Student: What is the target, and where is the binder meant to sit?

Tutor: It is the MIF-like protein mif-2 from Rhabditina, possibly just one domain of it. The site spans helices and loops, mixing charged side chains with exposed backbone and a nonpolar patch.

Student: The target sequence is: MPMVRVATNLPNEKVPVDFEIRLTDLLARSMGKPRERIAVEIAAGARLVHGATHDPVTVISIKSIGAVSAEDNIRNTAAITEFCGKELGLPKDKVVITFHDLPPATVGFNGTTVAEANKK

The starting binder, a 116-residue nanobody, is: QVQLVESGGGLVRTGGSLRLSCAASGSTSGIYNMKWYRQAPGLQREWIATIIDDDDTYYASSVEGRFTGSRENEETVYLYLNNLEPEDTAVYYCEVFDDDDYRYYWGQGTQVTVSS

Backbone model:
Amino acid sequence: MPMVRVATNLPNEKVPVDFEIRLTDLLARSMGKPRERIAVEIAAGARLVHGATHDPVTVISIKSIGAVSAEDNIRNTAAITEFCGKELGLPKDKVVITFHDLPPATVGFNGTTVAEANKK
Amino acid sequence: QVQLVESGGGLVRTGGSLRLSCAASGSTSGIYNMKWYRQAPGLQREWIATIIDDDDTYYASSVEGRFTGSRENEETVYLYLNNLEPEDTAVYYCEVFDDDDYRYYWGQGTQVTVSS
């Protein structure tokens, strides 16, 4: 259940229509997760600087129960960085990604935690 | 409640080929990708392939171009090992992460031995 937040100082008008759907499809392929299990948020127009400059940049947070091994993260960094270059015009050093492996006890879904749901 | 069984290992000469299979059973509805790892004697377990479907396969650089993965169905994947070298000698494991119970499952492994 990947949960992805894309923060960028690019204005909303410079983000392609359906960026979040296209990123969902990329991640479904590269993370090996069904589209239905992926949430993508884009926060365009953010007050965001990198290196104390207002140059275009994105900071991306990926939270997932699993699918964030070291090898997964290398592959997914390359794929997302290329995608952001193509879709947002950002150079590689302006795409910053963090990956967070979440314990099932820290994720709520369907009215309970994932850990509690798995106690059967 | 997923069980994984690897098979197809054996002894082959340098340059030979093998087909490994991984069969999942039990509650398999949450299985979307299947991974292959290997562990040579005295080394740490190494990721070698991720198989989502026939068009979405990913490989470690050490095996890319020589190994090919394929997926027969939701429960079964293959790994075709071609142009085998002595350094490919290892126990080969499959692994799944089940998206219904959020647990990792591993098979028992299958031994591949490549003689010179």
């Amino acid at each position: 259940m990947p949960m992805v937040r894309v923060a960028t100082n690019l204005p909303n008008e410079k983000v392609p229509v359906d960026f979040e759907i296209r990123l969902t499809d990329l991640l479904a392929r590269s993370m090996g997760k069904p589209r239905e299990r992926i949430a993508v948020e884009i926060a365009a127009g953010a007050r965001l600087v990198h290196g104390a400059t207002h140059d275009p940049v994105t900071v991306i947070s990926i939270k997932s129960i699993g699918a964030v091994s070291a090898e997964d993260n290398i592959r997914n960094t390359a794929a997302i960085t290329e995608f952001c270059g193509k879709e947002l015009g950002l150079p590689k050093d302006k795409v910053v990604i963090t990956f967070h492996d979440l314990p099932p006890a820290t994720v709520g879904f369907n009215g309970t935690t994932v850990a509690e749901a798995n106690k059967k | 409640q997923v069980q994984l069984v690897e098979s197809g290992g054996g002894l082959v000469r340098t340059g030979g080929s093998l087909r490994l299979s991984c069969a999942a059973s039990g509650s398999t509805s949450g299985i979307y990708n299947m991974k292959w790892y290997r562990q040579a004697p005295g080394l740490q377990r190494e990721w070698i392939a991720t198989i989502i479907d026939d068009d979405d396969t990913y490989y470690a650089s050490s095996v890319e171009g020589r190994f090919t993965g394929s997926r027969e169905n939701e429960e079964t994947v293959y790994l075709y090992l071609n142009n085998l070298e002595p350094e490919d000698t290892a126990v080969y494991y499959c692994e799944v992460f089940d998206d219904d119970d959020y647990r990792y499952y591993w098979g028992q492994g299958t031994q591949v031995t490549v003689s010179s």

How are variants judged?

Tutor: Every structure here is computed, and every outcome comes from comparing modelled interfaces, with nothing measured. Each variant is built on the best design so far and compared with it. Numbering runs sequentially along each chain, without an antibody scheme.

Student: What does p.Phe97Tyr do in CDR3?

Tutor: It is expected to reduce affinity. The binder's Phe97 rests against target Ile65 and Gly66, whereas the variant cannot be placed reliably. An added hydroxyl may be hard to accommodate in that nonpolar contact.

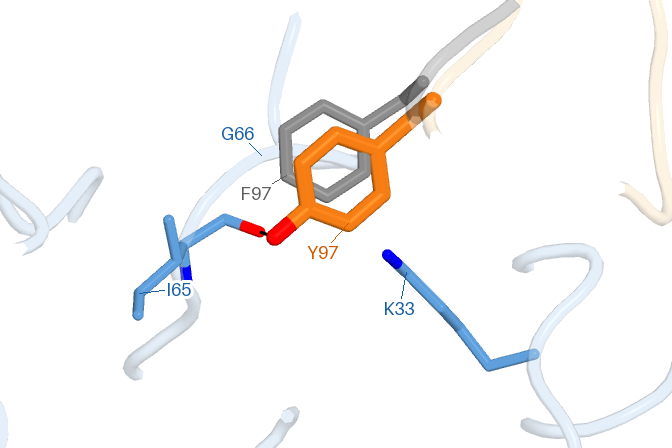
p.Phe97Tyr beside target Lys33, Ile65 and Gly66, with the old side chain gray, the new one orange and target residues blue. Each close-up shows one of several predicted models, with close polar atoms joined by dashes; the description keeps to bonds found in a majority of the models.

Student: And p.Asn33Gly, in CDR1?

Tutor: Predicted binding is weaker. Asn33 hydrogen-bonds to the backbone of target Met31, and with glycine the binding mode becomes uncertain. Losing the side chain probably removes an anchor and may loosen the loop.

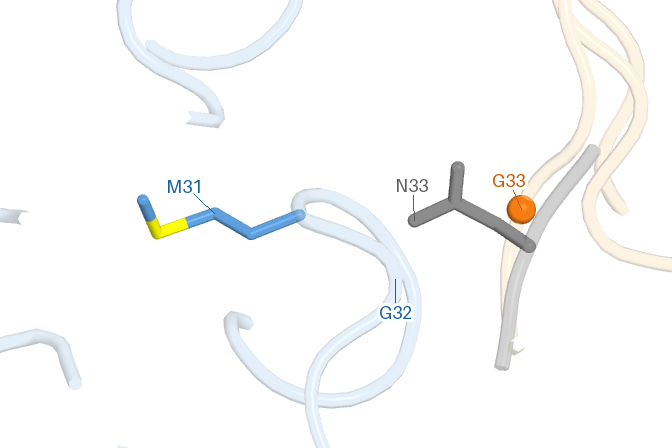
p.Asn33Gly near target Met31 and Gly32.

Student: What about p.Tyr32Trp + p.Asp56Tyr + p.Asp99Thr + p.Tyr102Leu, across all three CDRs?

Tutor: The combination underperforms in silico. Originally, Tyr32 touches target Pro34, Asp56 pairs with Arg29, Asp99 engages Lys33 and Arg37, and Tyr102 lies against Ile65 and Val114. No dependable complex emerges for the variant, and no single replacement can be blamed.

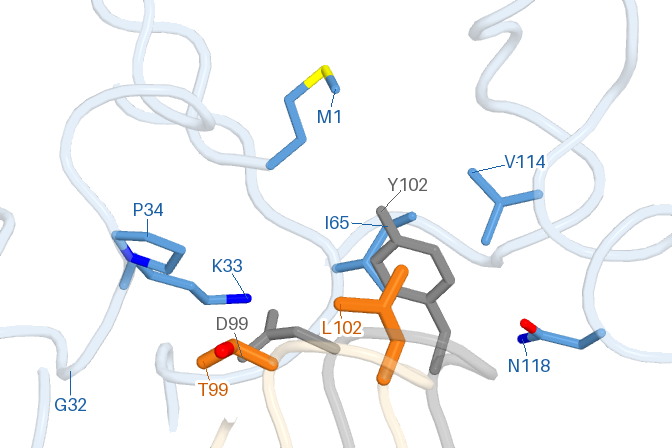
p.Tyr102Leu and p.Asp99Thr, with target residues including Lys33, Pro34, Ile65 and Val114.

Student: How does p.Tyr58Asp fare in CDR2?

Tutor: Predicted affinity falls. Tyr58 lies against target Arg75, and with aspartate the docking is unreliable. An acid might seem a natural partner for arginine, but the broad ring apparently offers something a short carboxylate cannot.

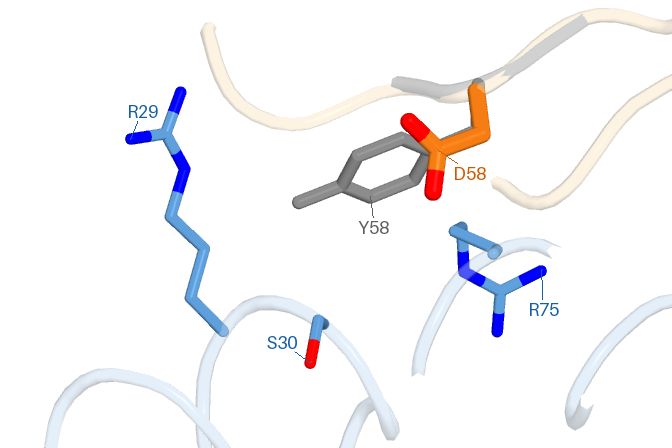
p.Tyr58Asp laid onto the earlier design's pose, near target Arg29, Ser30 and Arg75.

Student: And p.Tyr102Met in CDR3?

Tutor: It is predicted to impair binding. Tyr102 covers target Ile65 and Val114, while the methionine variant has no trustworthy placement. Being hydrophobic seems insufficient here, so the ring's shape or its hydroxyl may matter.

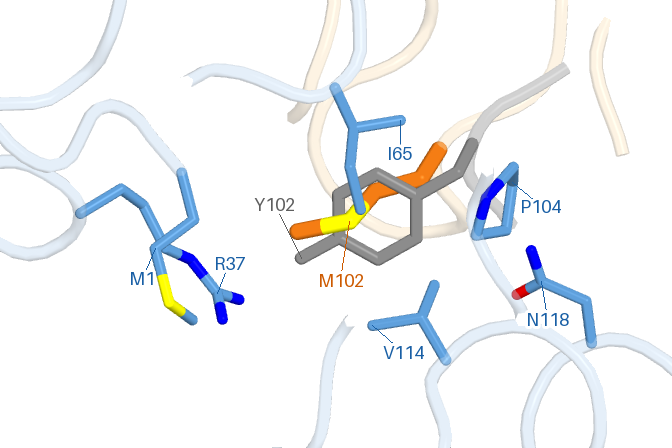
p.Tyr102Met among target residues including Met1, Arg37, Ile65 and Val114.

Student: What happens with p.Asp56Tyr alone, in CDR2?

Tutor: It is expected to enhance affinity, and becomes the best design so far. The salt bridge to target Arg29 gives way to a tyrosine that both hydrogen-bonds to that arginine and leans against it. The added surface may outweigh the lost charge pair, and also the bond that binder Asn33 loses to Met31.

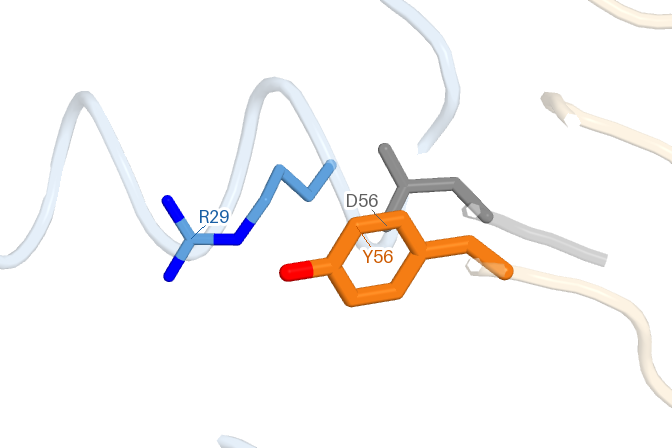
p.Asp56Tyr beside target Arg29.

Student: With Tyr56 in place, what does p.Thr50Asn do in CDR2?

Tutor: Predicted binding is much weaker. Thr50 hydrogen-bonds to target Glu71, and the variant finds no convincing orientation. Asparagine can donate hydrogen bonds too, so threonine's particular reach and shape are probably what count.

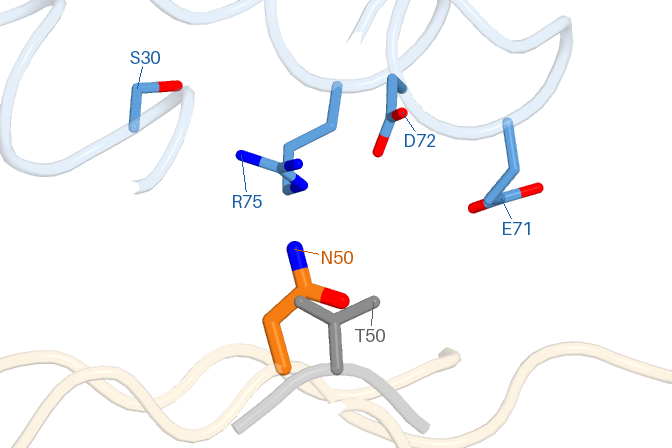
p.Thr50Asn near target Ser30, Glu71, Asp72 and Arg75.

Student: And p.Ile52Leu, in the same loop?

Tutor: It underperforms in silico. Ile52 sits against target Ser30 and Gly32, whereas leucine shifts to Arg29. Binder Asp54 gains a salt bridge to Arg29, and Asn33 switches its backbone partner from Gly32 to Ser30. However, Tyr56 stops leaning on Arg29, and Tyr102 loses a hydrogen bond to Arg37. The altered branching seems to unsettle this arrangement.

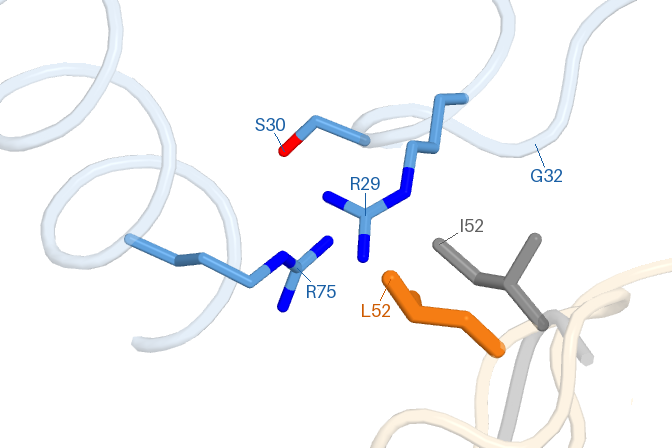
p.Ile52Leu near target Arg29, Ser30, Gly32 and Arg75.

Student: What about p.Phe97Val in CDR3?

Tutor: Predicted affinity falls sharply. The complex can no longer be modelled with confidence, and valine is probably too short to cover target Ile65 and Gly66. Together with the tyrosine result, this suggests a preference for a large, wholly nonpolar ring.

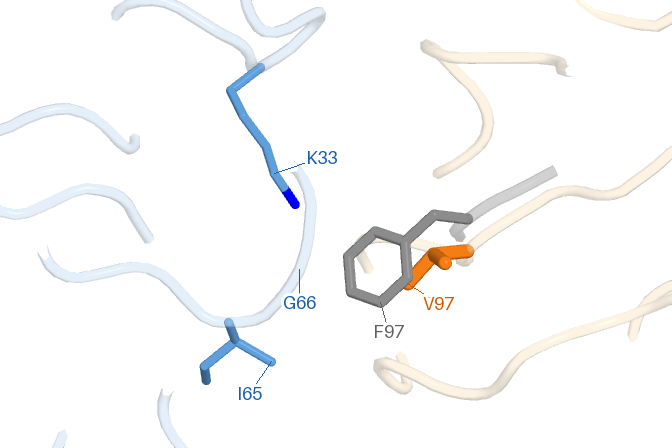
p.Phe97Val near target Lys33, Ile65 and Gly66.

Student: How does p.Asp99Asn fare, also in CDR3?

Tutor: Predicted binding is far stronger, making this the best design so far. Asparagine trades the salt bridge with target Lys33 for a hydrogen bond, still lies against that lysine, and keeps the backbone-mediated bond to Arg37. It also touches Pro34 and bonds to the backbone of Gly32. An amide can donate to a backbone carbonyl, which a carboxylate cannot, and that may explain the gain. Nearby, binder Asn33 moves from Gly32 to Ser30, Ile52 leaves Gly32 and gains Arg75, and Asp53 pairs with Arg29.

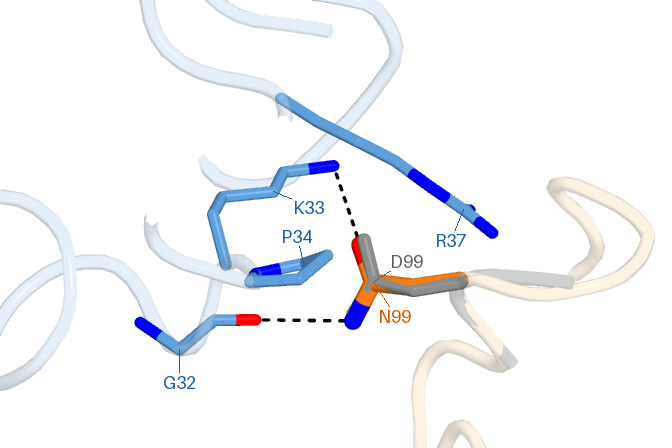
p.Asp99Asn with target Gly32, Lys33, Pro34 and Arg37.

Student: Keeping Asn99, what does p.Tyr32Glu do in CDR1?

Tutor: It is expected to reduce affinity greatly. Tyr32 covers target Gly32 and Pro34, but glutamate touches only Gly32. Binder Tyr56 also loses its bond to Ser30 and its contact with Arg75, and Asp100 parts from Arg37. A ring against the proline probably helps seat the wider interface.

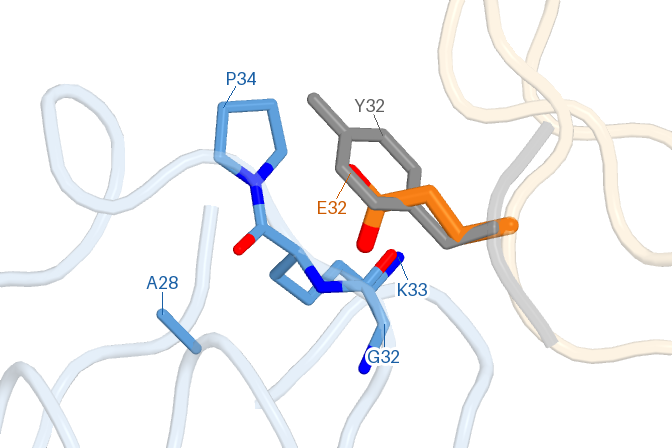
p.Tyr32Glu near target Ala28, Gly32, Lys33 and Pro34.

Student: And p.Asp53Ser in CDR2?

Tutor: Predicted affinity is essentially unchanged, so Asp53 stays. Serine gives up the salt bridge to target Arg29 and makes no lasting contact, while binder Ile52 leaves Arg75 and Tyr56 leaves Ser30. These contacts appear dispensable, though the structure does not show why.

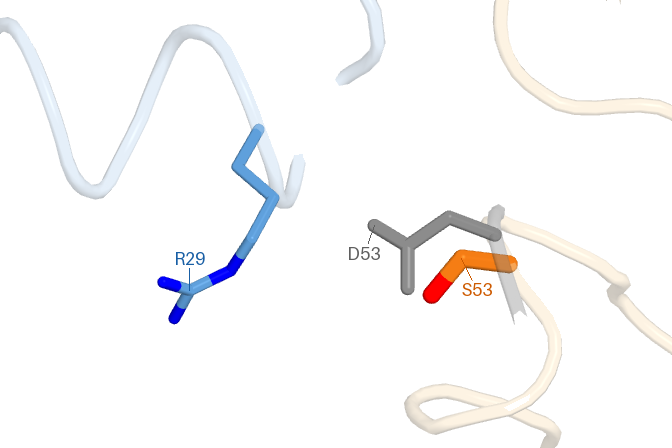
p.Asp53Ser beside target Arg29.

Student: What about p.Asp100His in CDR3?

Tutor: It is predicted to impair binding. Asp100 forms a salt bridge with target Arg37, whereas histidine merely grazes Asn118. Binder Asn99 also loses its backbone-mediated bond to Arg37, so the acid may help hold this stretch of loop in place.

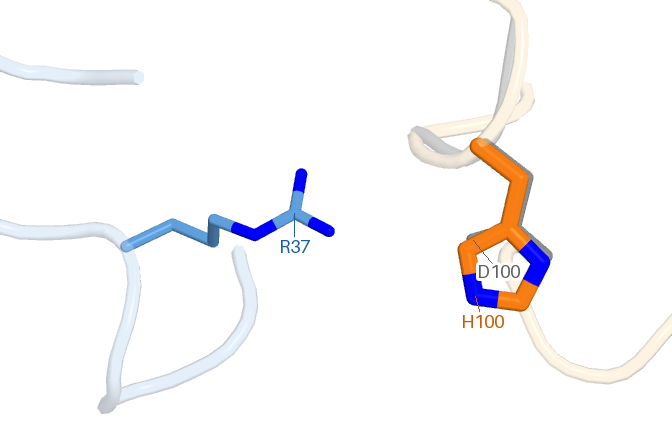
p.Asp100His beside target Arg37.

Student: How does p.Asn33His + p.Ile52Leu + p.Asp55Gly + p.Tyr56Asp do, spanning CDR1 and CDR2?

Tutor: It outperforms in silico and becomes the best design so far. Where Asn33 bonds to the backbone of target Ser30, His33 bonds to the backbone of Arg29 and Gly32 and nestles against Ser30, Met31 and Gly32. Leu52 only brushes Arg29 and Arg75, while Ile52 presses on both and on Ser30. Gly55 drops a marginal contact with Arg29. Asp56 exchanges tyrosine's contacts with Arg29, Ser30 and Arg75 for a salt bridge to Arg29, and Asp54 takes over from Asp53 in pairing with that arginine.

Histidine's close fit is a plausible contributor, but no replacement is isolated. Leu52 alone is unfavorable in an earlier design, and Tyr56 beats aspartate in the starting one, so these positions probably depend on their neighbors.

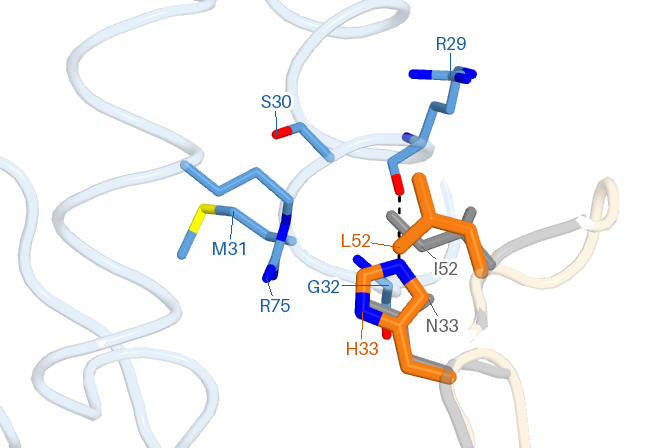
p.Asn33His and p.Ile52Leu with target Arg29, Ser30, Met31, Gly32 and Arg75.

Student: On that design, what does p.Asp101Glu do in CDR3?

Tutor: Predicted binding stays about the same, and Asp101 is retained. Both residues hydrogen-bond to target Asn118 through the binder's backbone, which a longer side chain need not disturb.

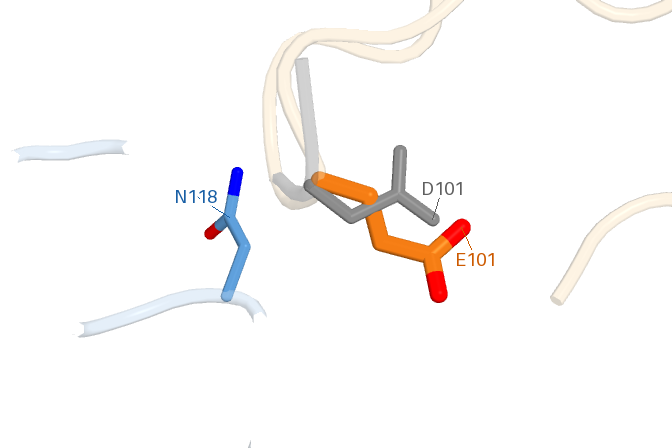
p.Asp101Glu beside target Asn118.

Student: And p.Tyr32Trp + p.Thr50Ile + p.Asp54Tyr + p.Asn99Ser, across the three CDRs?

Tutor: Predicted affinity drops steeply, and no credible docking remains. The replacements disturb Tyr32 on target Gly32 to Pro34, Thr50's bond to Glu71, Asp54's pairing with Arg29, and Asn99's network around Lys33. Isoleucine has no hydroxyl to offer and serine has less reach than asparagine, but the individual costs cannot be separated.

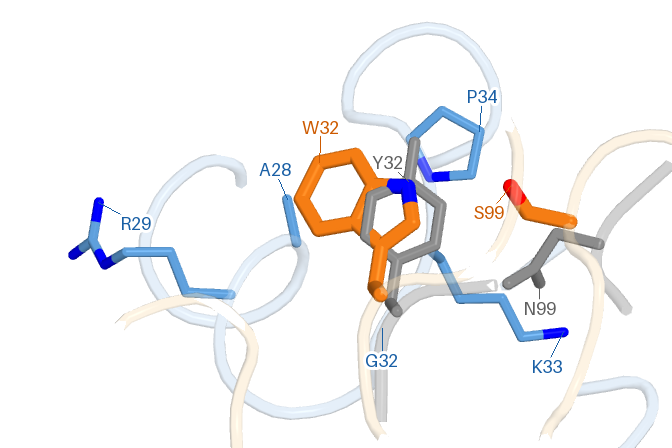
p.Tyr32Trp and p.Asn99Ser near target Ala28, Arg29, Gly32, Lys33 and Pro34.

Student: What about p.Asp54Trp in CDR2?

Tutor: Predicted binding is weaker. Tryptophan lies against target Arg29 in place of a salt bridge, and binder Asp56 loses its own bridge to that arginine. His33 gains a bond to Ser30's backbone, but Asn99 no longer rests on Lys33, and Tyr104 loses its bond to Ala67's backbone. The bulky ring seems a poor substitute for the acids' joint hold.

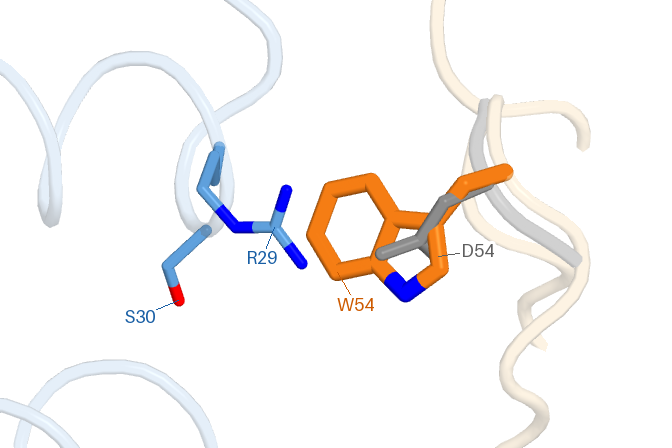
p.Asp54Trp near target Arg29 and Ser30.

Student: And p.Asp101Ser in CDR3?

Tutor: It performs comparably in silico, so Asp101 stays. The backbone-mediated bond to target Asn118 persists, suggesting that charge matters little here.

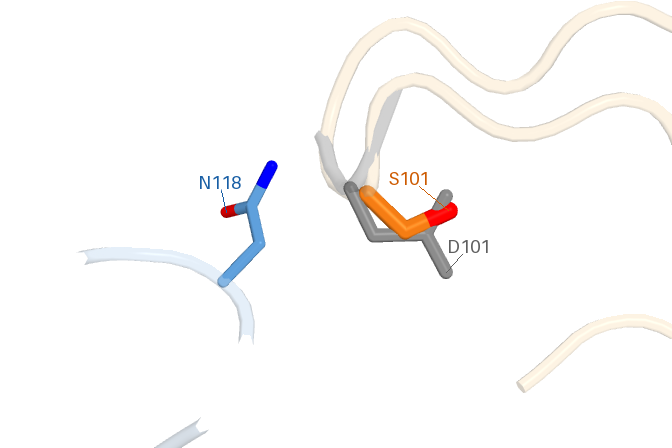
p.Asp101Ser beside target Asn118.

Student: Which design is best overall?

Tutor: The one carrying p.Asn33His + p.Ile52Leu + p.Asp55Gly + p.Asp99Asn, with position 56 back to aspartate. Its interface is modelled confidently, and its predicted binding is far stronger than the starting design's.

Its sequence is: QVQLVESGGGLVRTGGSLRLSCAASGSTSGIYHMKWYRQAPGLQREWIATILDDGDTYYASSVEGRFTGSRENEETVYLYLNNLEPEDTAVYYCEVFDNDDYRYYWGQGTQVTVSS

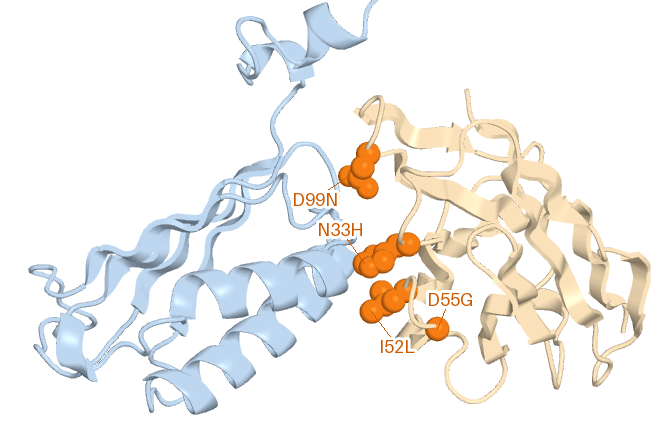
The whole final complex, with the target pale blue, the binder pale orange and side chains that differ from the start as orange spheres.

Student: So what does this target want from a binder?

Tutor: The predictions favor close coverage of target Arg29 to Pro34: a ring at binder position 32, and side chains that can donate hydrogen bonds to exposed backbone, as His33 and Asn99 do. They favor Phe97 on Ile65 and Gly66, Tyr102 on Ile65 and Val114, Tyr58 against Arg75, and Thr50's hydroxyl at Glu71. Binder Lys35 pairs with Glu71 and Asp72, and framework Trp47 touches Glu71, though neither is varied.

Acids help selectively. Asp54 and Asp56 serve target Arg29 in the final arrangement, although tyrosine can suit position 56 in another setting. Asp100 is preferred to histidine, even though its bridge to Arg37 is not evident in the final model. Positions 53 and 101 look tolerant.

The predictions argue against trading the interface rings for smaller or acidic residues, adding a hydroxyl at 97, stripping the side chain from 33, lengthening Thr50 to asparagine, or putting tryptophan at 54. Nor does every positive charge call for an acid: beside target Lys33, a neutral amide gives much stronger predicted binding.